# An antibody against a GCN5 family acetyltransferase

A phenylalanine on a helix stands out among the many acidic side chains of this site on a GCN5 family acetyltransferase from Paenibacillaceae. The binder is an antibody Fv.

Target sequence: MEEKFAFPELETERLYIRVLQESDSTAVFRHFADEEVTRYMDIPPCKELAEASEIIRFHTEDPGCRWGIFDKATGQLAGTLGYHCWVTGEQSRAEIGYDLSSGWWGRGLMTEAISPVIRFGFGDMGLELIEATADPANERSARLLERLGFQHKEELVDGLVYYFLPKPEAGE

Starting design: VH: EVQLQQSGVELVRAGSSVKMSCKASGYYKAYSSFNWVKQRPGQGLEWIGYNYPYLTNATYNEKFKGKTTLTVDKSSNTAYMQLRSLTSEDSAVYFCARARYRRGIYSFLYWGQGTTLTVSS VL: DIQMTQIPSSLSASLGDRVSISCRASQDIDEKLNWYQQKPDGTIKLLIYFADTLYSGVPSRFSGSGSGTDYSLTISNLEQEDIATYFCQQTDSDTFTFGGGTKLEIK

Here is the predicted structure of the unmutated complex.
């Protein structure tokens, strides 16, 4: 089987959520060059445009995807969101990752963006479990994950808080 | 849990080249870099450089530019370090490590067992 | 390059003791400092990152402190398994540098 799982465009009231393409590299570069955006991420701030292109290209090879979060009113990239480390089969699971440019904070945009992505994960992707990790000092992420119903373990995993969200019971 | 398995002991002649490997296994985040560190007998640690699997170019400590070539084979999740024009100064244990970047700091979370290189005259 | 000066170079102490190891950077490194332990068999592991944050699985008798140019690692209630060489490392600059190491022995 050589066909990849197709990740769709998703839409919310204020946002288009579409898979990043190489044509987005300038916007992605500006986003990931910001130290406030990368503070709690696993990548350093981008130093040059070519690094942004390589980030986009890398995700075409990873099981999962990375969506760009685009503001409908301006067309600007507000952040990214996606699944990585997707394990299919029995107890299918993936890790969700997200980031929002500092200029877009405080408007409920990440909650708006992540909700349909979670539904897509449990639905079309068939995930049984959605995982996330967050730095213990990242209070914004902790509050977001808790509001979305993620549970967490007491023990840190590689120095990070491990969050998990099991698939909801049928009939919700 | 990440495990790093390095290639075995190397005994080589001065003037030659050597290529050693570091294979990562287990679950890990995609953005972890492979780092290389030199430790001469009875001495401290010296950072050589790193690769990210998603980036084409390695980053080098200036002292090791020209001496080393760092590469990653993404399909096998294996990093390689080639050392050339070997001298007795290159006799050392070489470690690979995988680093996590967060809040402006690189922290070397996982370390290989080390590869001992002995350069004979 | 940022120079990392580690004191003492060796240390001998008794079981149950409290010891401290000093690490000084040649410039402000904004707390971007790690501590590593190298056991006698050569294996290396992370103890503390970001100057004072204990890595998961590391015993609470280890602690780190400091800011600016001056940092320390403290080991309380020394145990036999703490026999090792300890290294500080800064990663604030583009060239990562380690301290010279502190070899800890137990009498």
């Amino acid at each position: 089987m050589e066909e990849k799982f197709a990740f769709p465009e998703l839409e919310t009231e204020r946002l288009y959520i579409r898979v990043l393409q190489e044509s987005d590299s300038t916007a992605v570069f500006r986003h990931f060059a910001d130290e406030e955006v990368t503070r709690y991420m696993d990548i350093p701030p981008c130093k040059e445009l070519a690094e942004a292109s390589e980030i986009i290209r890398f995700h075409t090879e990873d099981p999962g995807c990375r969506w760009g979060i685009f503001d409908k009113a301006t067309g600007q990239l507000a952040g990214t969101l996606g699944y990585h480390c997707w394990v299919t089969g029995e107890q299918s699971r993936a890790e969700i990752g997200y980031d929002l440019s500092s200029g877009w904070w405080g408007r409920g945009l990440m909650t708006e963006a992540i909700s349909p992505v979670i539904r897509f994960g449990f639905g079309d992707m068939g995930l049984e479990l959605i995982e996330a990790t967050a730095d213990p000092a990242n209070e914004r992420s902790a509050r977001l994950l808790e509001r979305l119903g993620f549970q967490h373990k007491e023990e840190l995993v590689d120095g990070l808080v491990y969050y998990f969200l099991p698939k909801p019971e049928a009939g919700e | 849990e990440v495990q790093l398995q390095q290639s075995g002991v190397e005994l080589v002649r001065a003037g030659s080249s050597v290529k050693m490997s570091c294979k990562a296994s287990g679950y890990y985040k995609a953005y972890s870099s492979f780092n290389w560190v030199k430790q001469r007998p009875g001495q401290g640690l010296e950072w050589i450089g790193y690769n990210y699997p998603y980036l084409t170019n390695a980053t080098y400590n200036e002292k090791f530019k020209g001496k080393t070539t760092l590469t990653v084979d993404k399909s096998s999740n294996t990093a390689y370090m080639q050392l050339r024009s070997l001298t007795s100064e290159d006799s050392a244990v070489y470690f690979c490590a995988r680093a996590r970047y967060r809040r402006g700091i690189y922290s070397f979370l996982y370390w290989g067992q080390g590869t001992t290189l002995t350069v004979s005259s | 390059d940022i120079q990392m000066t580690q004191i003492p170079s060796s240390l001998s102490a008794s079981l149950g003791d409290r010891v401290s190891i000093s690490c000084r950077a040649s410039q402000d490194i904004d707390e971007k400092l790690n501590w590593y332990q190298q056991k006698p068999d050569g294996t290396i592991k992370l103890l503390i990152y970001f100057a004072d944050t204990l890595y998961s699985g590391v015993p609470s008798r280890f602690s780190g402190s400091g800011s600016g140019t001056d940092y320390s690692l403290t080991i309380s209630n020394l145990e036999q398994e703490d026999i090792a060489t300890y290294f500080c490392q800064q990663t604030d600059s583009d060239t990562f540098t380690f301290g010279g190491g502190t070899k800890l022995e137990i009498k």

H: and L: mark the binder's heavy and light chains, each numbered sequentially, and target residues have no prefix. All structures and changes in binding are computed, and none has been checked by experiment. Each mutant is built on the template, the best design so far, which changes only when a mutant improves on it.

## The light-chain edge and the loops around Asp42 and Asp158

L:Glu31 makes no steady contact with the target. With L:Glu31 to Asp, would the predicted complex be more or less stable?

About equally stable. The shorter acid also finds no lasting partner, which probably explains the lack of effect.

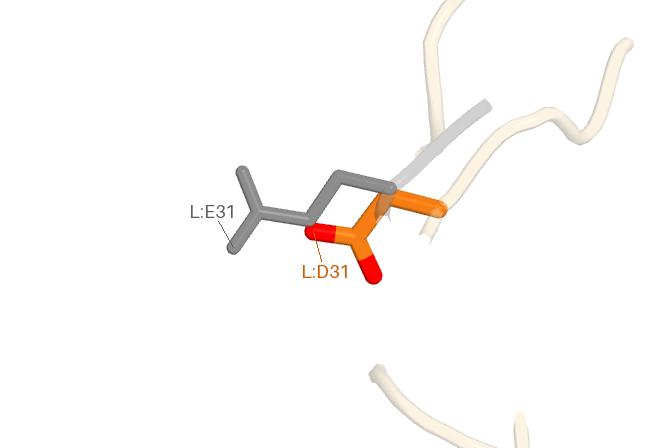
L:Glu31 to Asp, with the old side chain gray and the new one orange; target residues, blue in other close-ups, are too distant to appear. Dashes in these pictures mark polar contacts in a single prediction; only those that persist from model to model count as bonds in the text.

H:Tyr27 rests on Cys85 and hydrogen-bonds to Glu95, while H:Arg100 bonds to the Asp158 backbone and lies against Leu160. How does a mutant with H:Tyr27 to Leu and H:Arg100 to Leu fare in the prediction?

Far worse. It cannot be placed reliably on the target, so its contacts are unknown. Leucine side chains can supply neither hydrogen bond, but either mutation could be responsible.

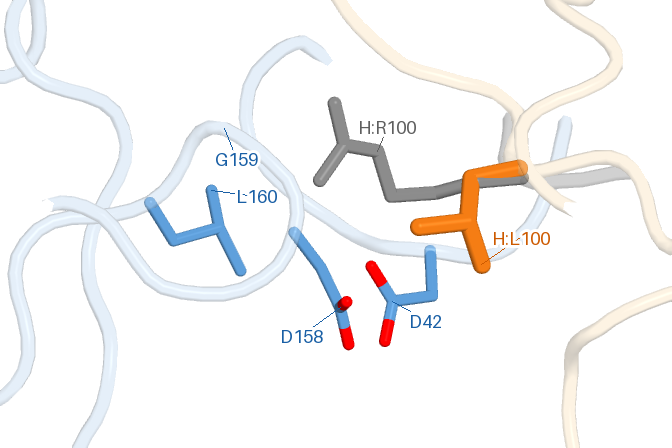
H:Arg100 to Leu beside Asp42, Asp158, Gly159 and Leu160.

H:Tyr101 covers the loop from Asp42 to Pro45. H:Arg102 pairs with Asp42, bonds to the Tyr40 backbone and touches Asp135 and Leu160. Would H:Tyr101 to Thr with H:Arg102 to Thr make predicted binding worse or better?

Worse. Both threonines merely graze the target, and the salt bridges from H:Lys29 to Asp42 and H:Arg103 to Asp135 disappear. Shortening both neighbours at once may leave too little to hold these loops.

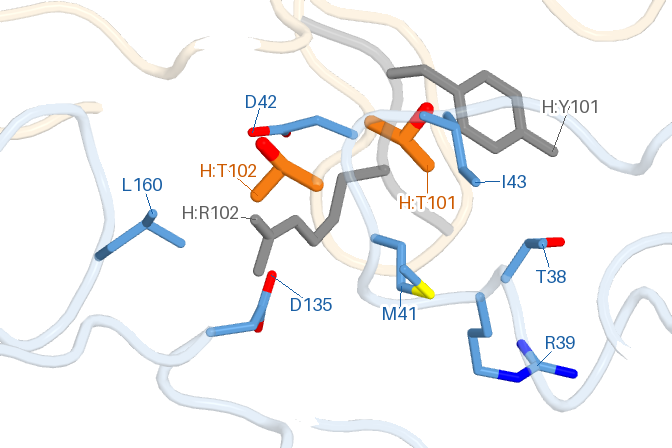
H:Tyr101 to Thr and H:Arg102 to Thr near Met41, Asp42 and Asp135.

L:Tyr55 touches Asp158 and hydrogen-bonds to it, and H:Arg102 still pairs with Asp42. With H:Arg102 to Gln and L:Tyr55 to Phe, would the modelled complex be more or less stable?

More stable, and both mutations enter the template. H:Gln102 hydrogen-bonds to Asp135 and L:Phe55 lies against Asp158 and Gly159, although H:Lys29 loses its bridge to Asp42. A neutral amide apparently serves among these acids, but the gain cannot be assigned to either mutation.

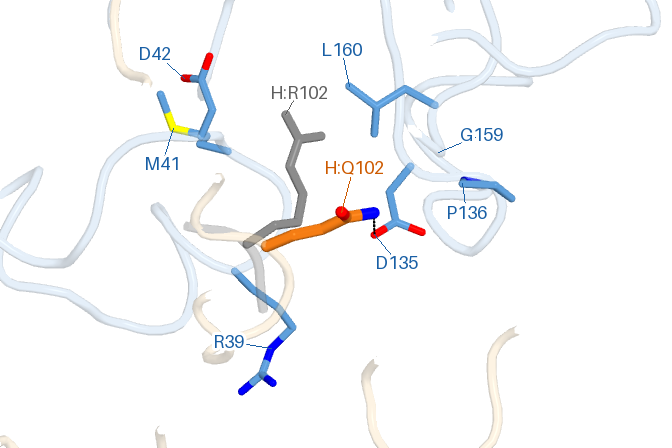
H:Arg102 to Gln among Asp42, Asp135 and Leu160.

## The Phe58 helix and the neighbouring loop

H:Ala30 touches Phe58. H:Tyr31 contacts Asp42, Ile43 and Phe58 and hydrogen-bonds to His59. How is H:Ala30 to Trp with H:Tyr31 to Ile predicted to fare?

About as well as the template. Both new residues meet Asp42, with H:Ile31 bonding to it through its own backbone and keeping Ile43. These contacts, and a new salt bridge from H:Lys29 to Glu131, may offset the pair's withdrawal from Phe58 and His59.

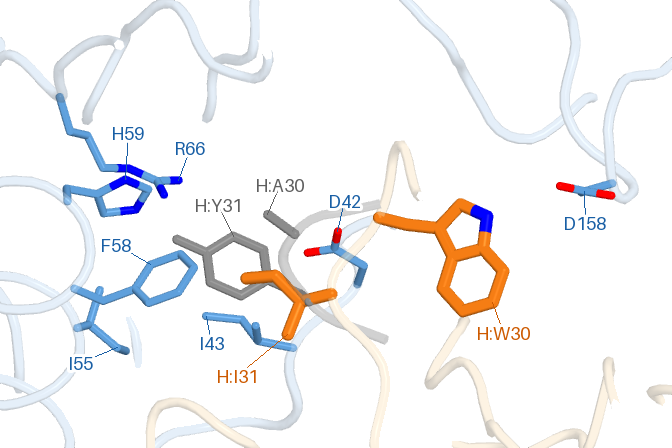
H:Ala30 to Trp and H:Tyr31 to Ile near Asp42, Ile43, Phe58 and His59.

H:Tyr54, in CDR-H2, leans on Ile55 and Phe58. Would H:Tyr54 to Leu be expected to weaken or strengthen binding?

Weaken it. Leucine keeps Phe58 but loses Ile55. This lone mutation suggests that the hydrophobic patch needs the reach and breadth of a ring.

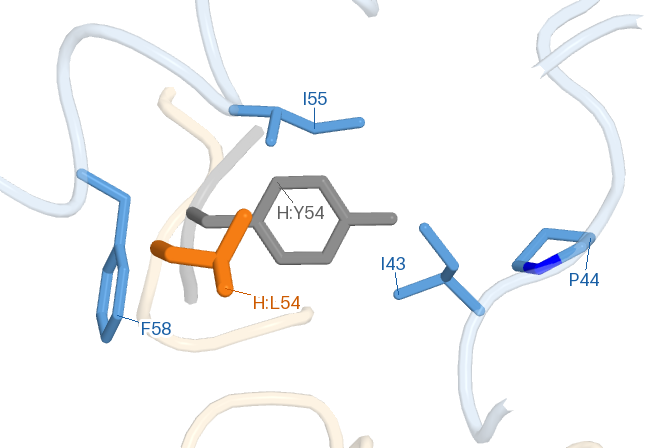
H:Tyr54 to Leu beside Ile43, Pro44, Ile55 and Phe58.

H:Tyr101 spans Thr38 and Asp42 through Pro45, while H:Tyr106 brushes Pro44. With H:Tyr101 to Ser and H:Tyr106 to Trp, would the computed complex gain or lose stability?

It stays about equally stable. The tryptophan makes no steady contact, but the serine hydrogen-bonds with Asp42. Polar bonding may compensate for the missing ring.

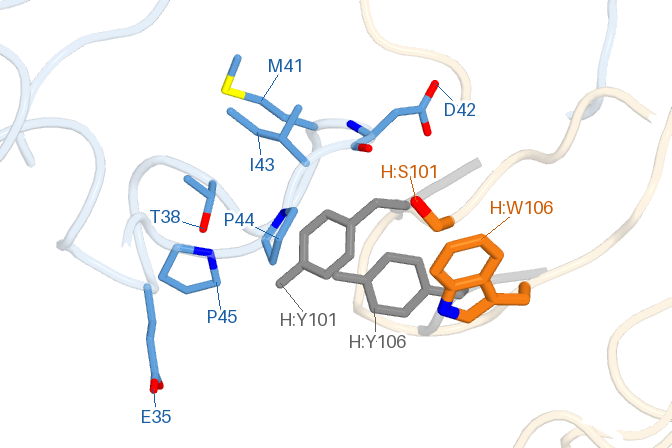
H:Tyr101 to Ser and H:Tyr106 to Trp along Met41 to Pro45.

H:Ala30 sits against Phe58, and H:Pro53 has no regular target partner. How does H:Ala30 to Pro with H:Pro53 to Thr fare in the model?

Better, and both are carried forward. H:Pro30 reaches His84 as well as Phe58, H:Thr53 grazes Phe58, and H:Tyr54 gains Ile43. Adding a proline to one loop and removing one from another may settle both against the target, though their shares are unknown.

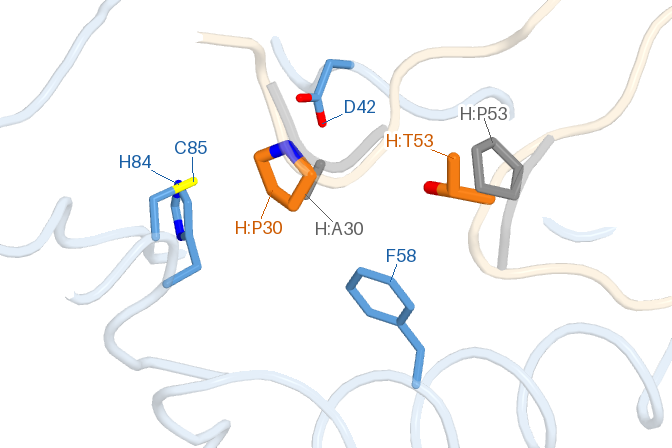
H:Ala30 to Pro and H:Pro53 to Thr with Asp42, Phe58, His84 and Cys85.

H:Tyr101 now lies on Asp42, Ile43 and Pro44, and H:Tyr106 just reaches Pro44. Would H:Tyr101 to His with H:Tyr106 to Phe make predicted binding worse or better?

Neither. Histidine keeps those contacts and bonds to the backbones of Met41 and Ile43, while phenylalanine settles on Pro44. The added hydrogen bonds may only repay the cost of displacing water.

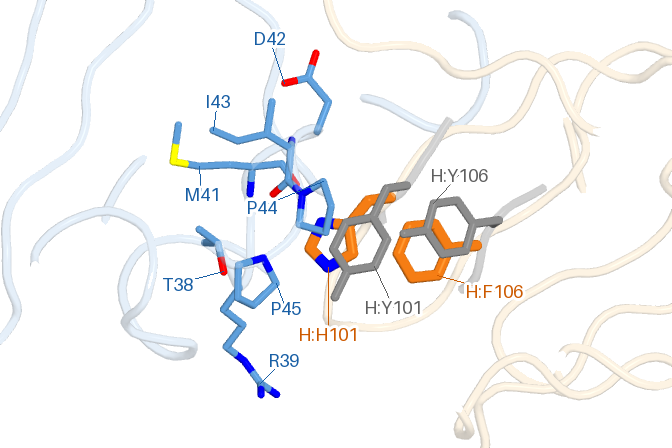
H:Tyr101 to His and H:Tyr106 to Phe beside Met41, Asp42, Ile43 and Pro44.

## The charged patches

H:Leu55 lies against Glu51 and Glu54, and L:Ser56 bonds to the backbones of Leu156 and Gly159. With H:Leu55 to Tyr and L:Ser56 to Thr, would the predicted complex be more or less stable?

Less stable. The tyrosine keeps both glutamates, but adjacent H:Thr56 loses its backbone bond to Glu54, and L:Thr56 holds only Gly159. Extra bulk at either site may disturb hydrogen bonding, outweighing a salt bridge gained between L:Asp94 and Lys47.

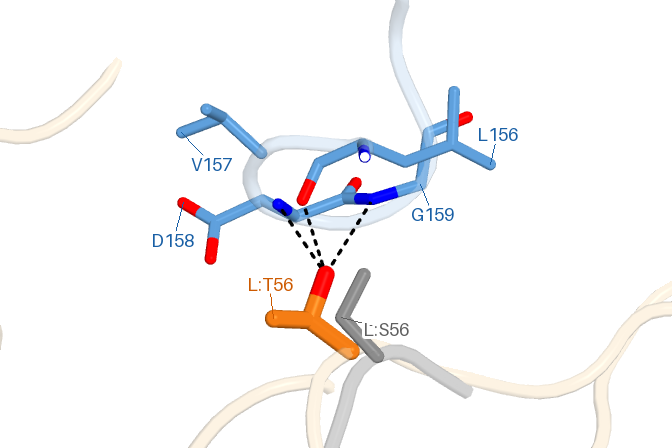
L:Ser56 to Thr beside Leu156 through Gly159.

H:Tyr110 touches and hydrogen-bonds to Asp158, while H:Tyr101 covers Asp42 through Pro44. How is H:Tyr101 to Asp with H:Tyr110 to Phe expected to fare?

Worse. The aspartate only skims the loop, perhaps repelled by Asp42. H:Phe110 stays on Asp158 without the bonding hydroxyl, and H:Gln102 loses its bond to Asp135. Any of these losses could contribute.

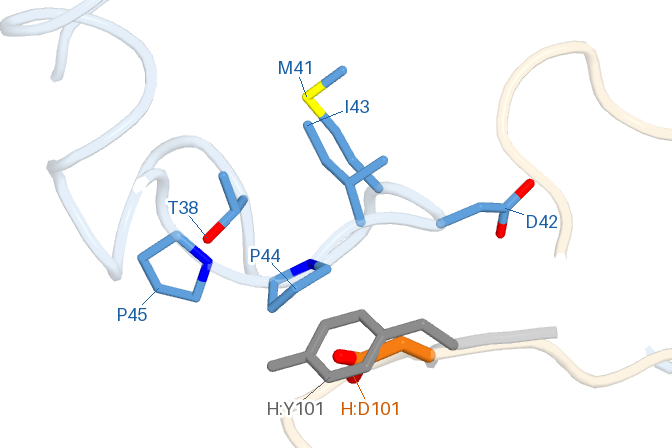
H:Tyr101 to Asp near Met41, Asp42, Ile43 and Pro44.

L:Asp94 lightly contacts Lys47, and H:Tyr101 remains on its loop. Would H:Tyr101 to Lys with L:Asp94 to Asn make modelled binding worse or better?

Worse. Lysine bonds to the backbones of Thr38, Met41 and Ile43 but leaves Pro44. Meanwhile L:Asn94 has no steady partner and H:Gln102 lets go of Asp135. The new bonds may not repay these losses and the cost of partly burying a charge.

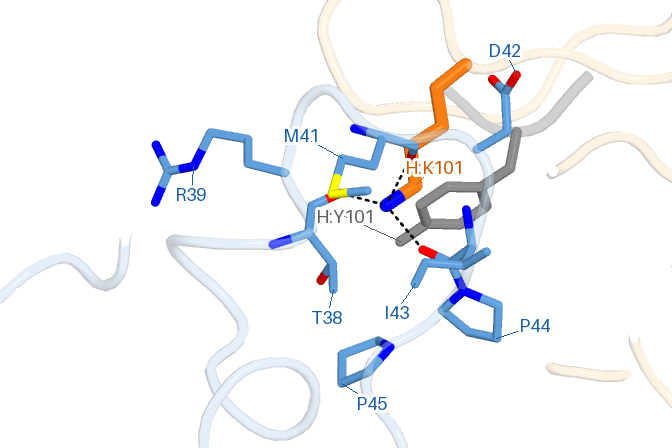
H:Tyr101 to Lys with Thr38, Met41, Asp42 and Ile43.

H:Tyr52 rests on Pro44. With H:Tyr52 to Arg, would the computed complex be more or less stable?

More stable, so arginine joins the template. It only brushes Pro44 and Glu51. Elsewhere, L:Asp94 gains a salt bridge to Lys47 and L:Ser56 loses its bond to Leu156. Attraction to the acidic helix is a plausible reason, though such light contacts do not establish it.

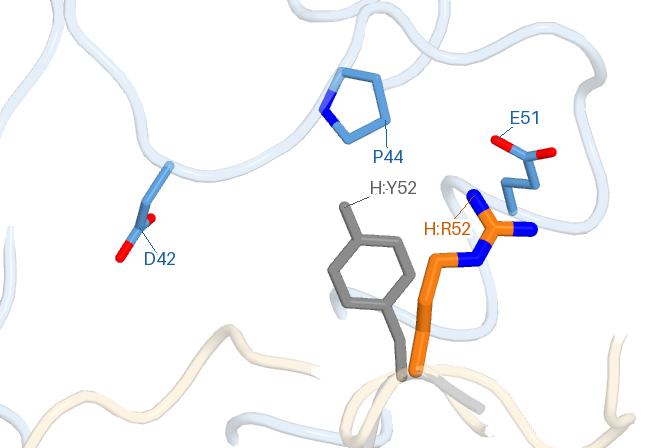
H:Tyr52 to Arg near Asp42, Pro44 and Glu51.

## The heavy-chain aromatics and their neighbours

H:Tyr31 spans Asp42, Ile43, Phe58 and His59, bonding to the histidine, and H:Gln102 bonds to Asp135. How does H:Tyr31 to Leu with H:Gln102 to Ala fare in the prediction?

Far worse. The leucine ends up grazing Asp158 and the alanine Met41, while H:Pro30 leaves Phe58, suggesting a shifted binder. Isoleucine is tolerated at H:31 alongside H:Trp30, so the cause may be leucine's shape, the loss of the glutamine, or the combination.

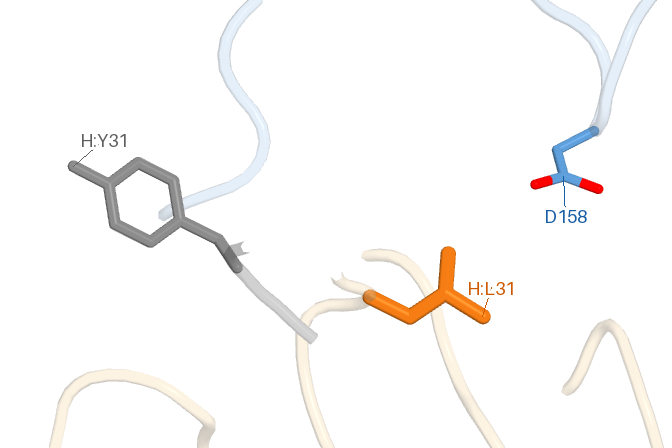
H:Tyr31 to Leu near Asp158, with the old binder laid onto the new pose.

H:Tyr54 covers Ile43, Ile55 and Phe58, and H:Arg100 holds Leu160 and the Asp158 backbone. Would H:Tyr54 to Ser with H:Arg100 to Ser make expected binding worse or better?

Far worse, and no dependable arrangement of the complex emerges. Serine is probably too short for either job. Both mutants that replace H:Arg100 end this way, although neither changes it alone.

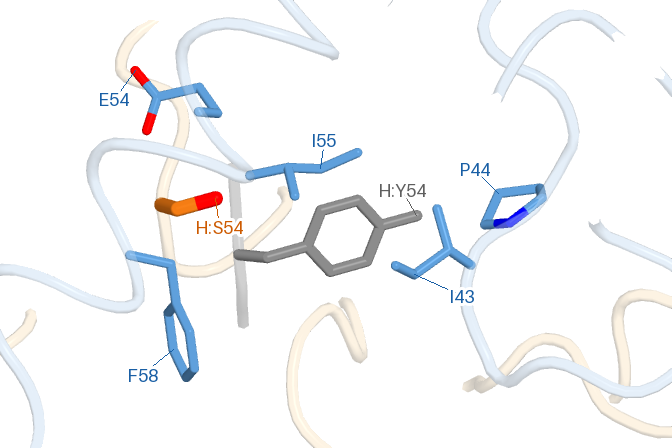
H:Tyr54 to Ser beside Ile43, Glu54, Ile55 and Phe58.

H:Ser32 and H:Phe34, in CDR-H1, have no steady contact with the target. With H:Ser32 to Gly and H:Phe34 to Tyr, would the predicted complex be more or less stable?

More stable, and both are kept. Neither new residue engages the target, and H:Tyr106 loses its packing against Pro44, so the contacts do not explain the gain. An effect on loop shape is possible.

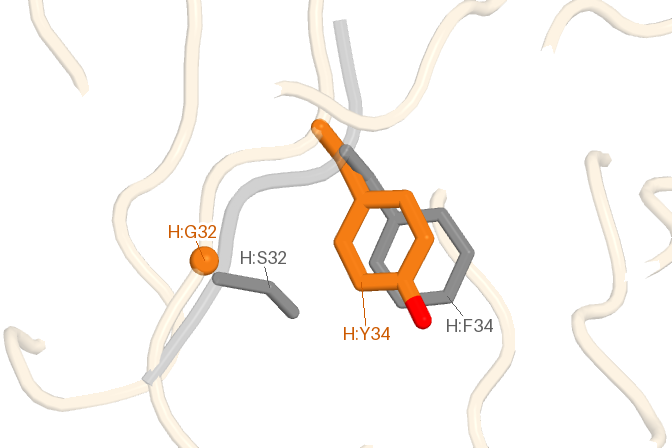
H:Ser32 to Gly and H:Phe34 to Tyr, with no target residue near enough to draw.

## The whole interface

This last template is the best design, predicted to bind far better than the start. It carries H:Pro30, H:Gly32, H:Tyr34, H:Arg52, H:Thr53, H:Gln102 and L:Phe55.

Final design: VH: EVQLQQSGVELVRAGSSVKMSCKASGYYKPYGSYNWVKQRPGQGLEWIGYNRTYLTNATYNEKFKGKTTLTVDKSSNTAYMQLRSLTSEDSAVYFCARARYQRGIYSFLYWGQGTTLTVSS VL: DIQMTQIPSSLSASLGDRVSISCRASQDIDEKLNWYQQKPDGTIKLLIYFADTLFSGVPSRFSGSGSGTDYSLTISNLEQEDIATYFCQQTDSDTFTFGGGTKLEIK

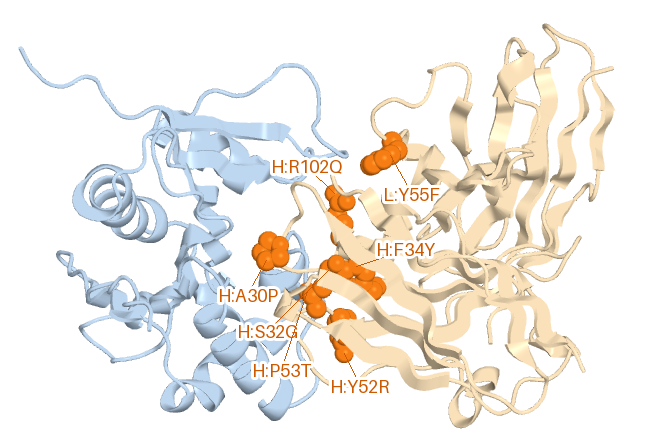
The final complex, with the target pale blue, the binder pale orange and the side chains that differ from the start as orange spheres.

On the helix, the predictions favor a broad aromatic at H:54 over Ile55, Phe58 and nearby Ile43, and arginine at H:52, which forms a salt bridge with Glu51 in the final model. Single mutations support both choices. Proline at H:30, against Phe58 and His84, is favored together with threonine at H:53.

Around this patch, the evidence comes from paired mutations and favors well-placed hydrogen bonds: H:Tyr27 to Glu95, H:Tyr31 to His59, H:Gln102 to Asp135, H:Arg100 and H:Tyr110 to Asp158, and L:Ser56 to Gly159. A plain ring suffices at L:55. H:101 accepts uncharged tyrosine, histidine or serine in the pairings tried, and H:Gly32 with H:Tyr34 helps without steady contact.

The predictions argue against shrinking H:Tyr54 or H:Arg100, putting either charge at H:101, enlarging H:Leu55 and L:Ser56 together, or stripping the polar groups from H:Tyr31 and H:Gln102 at once.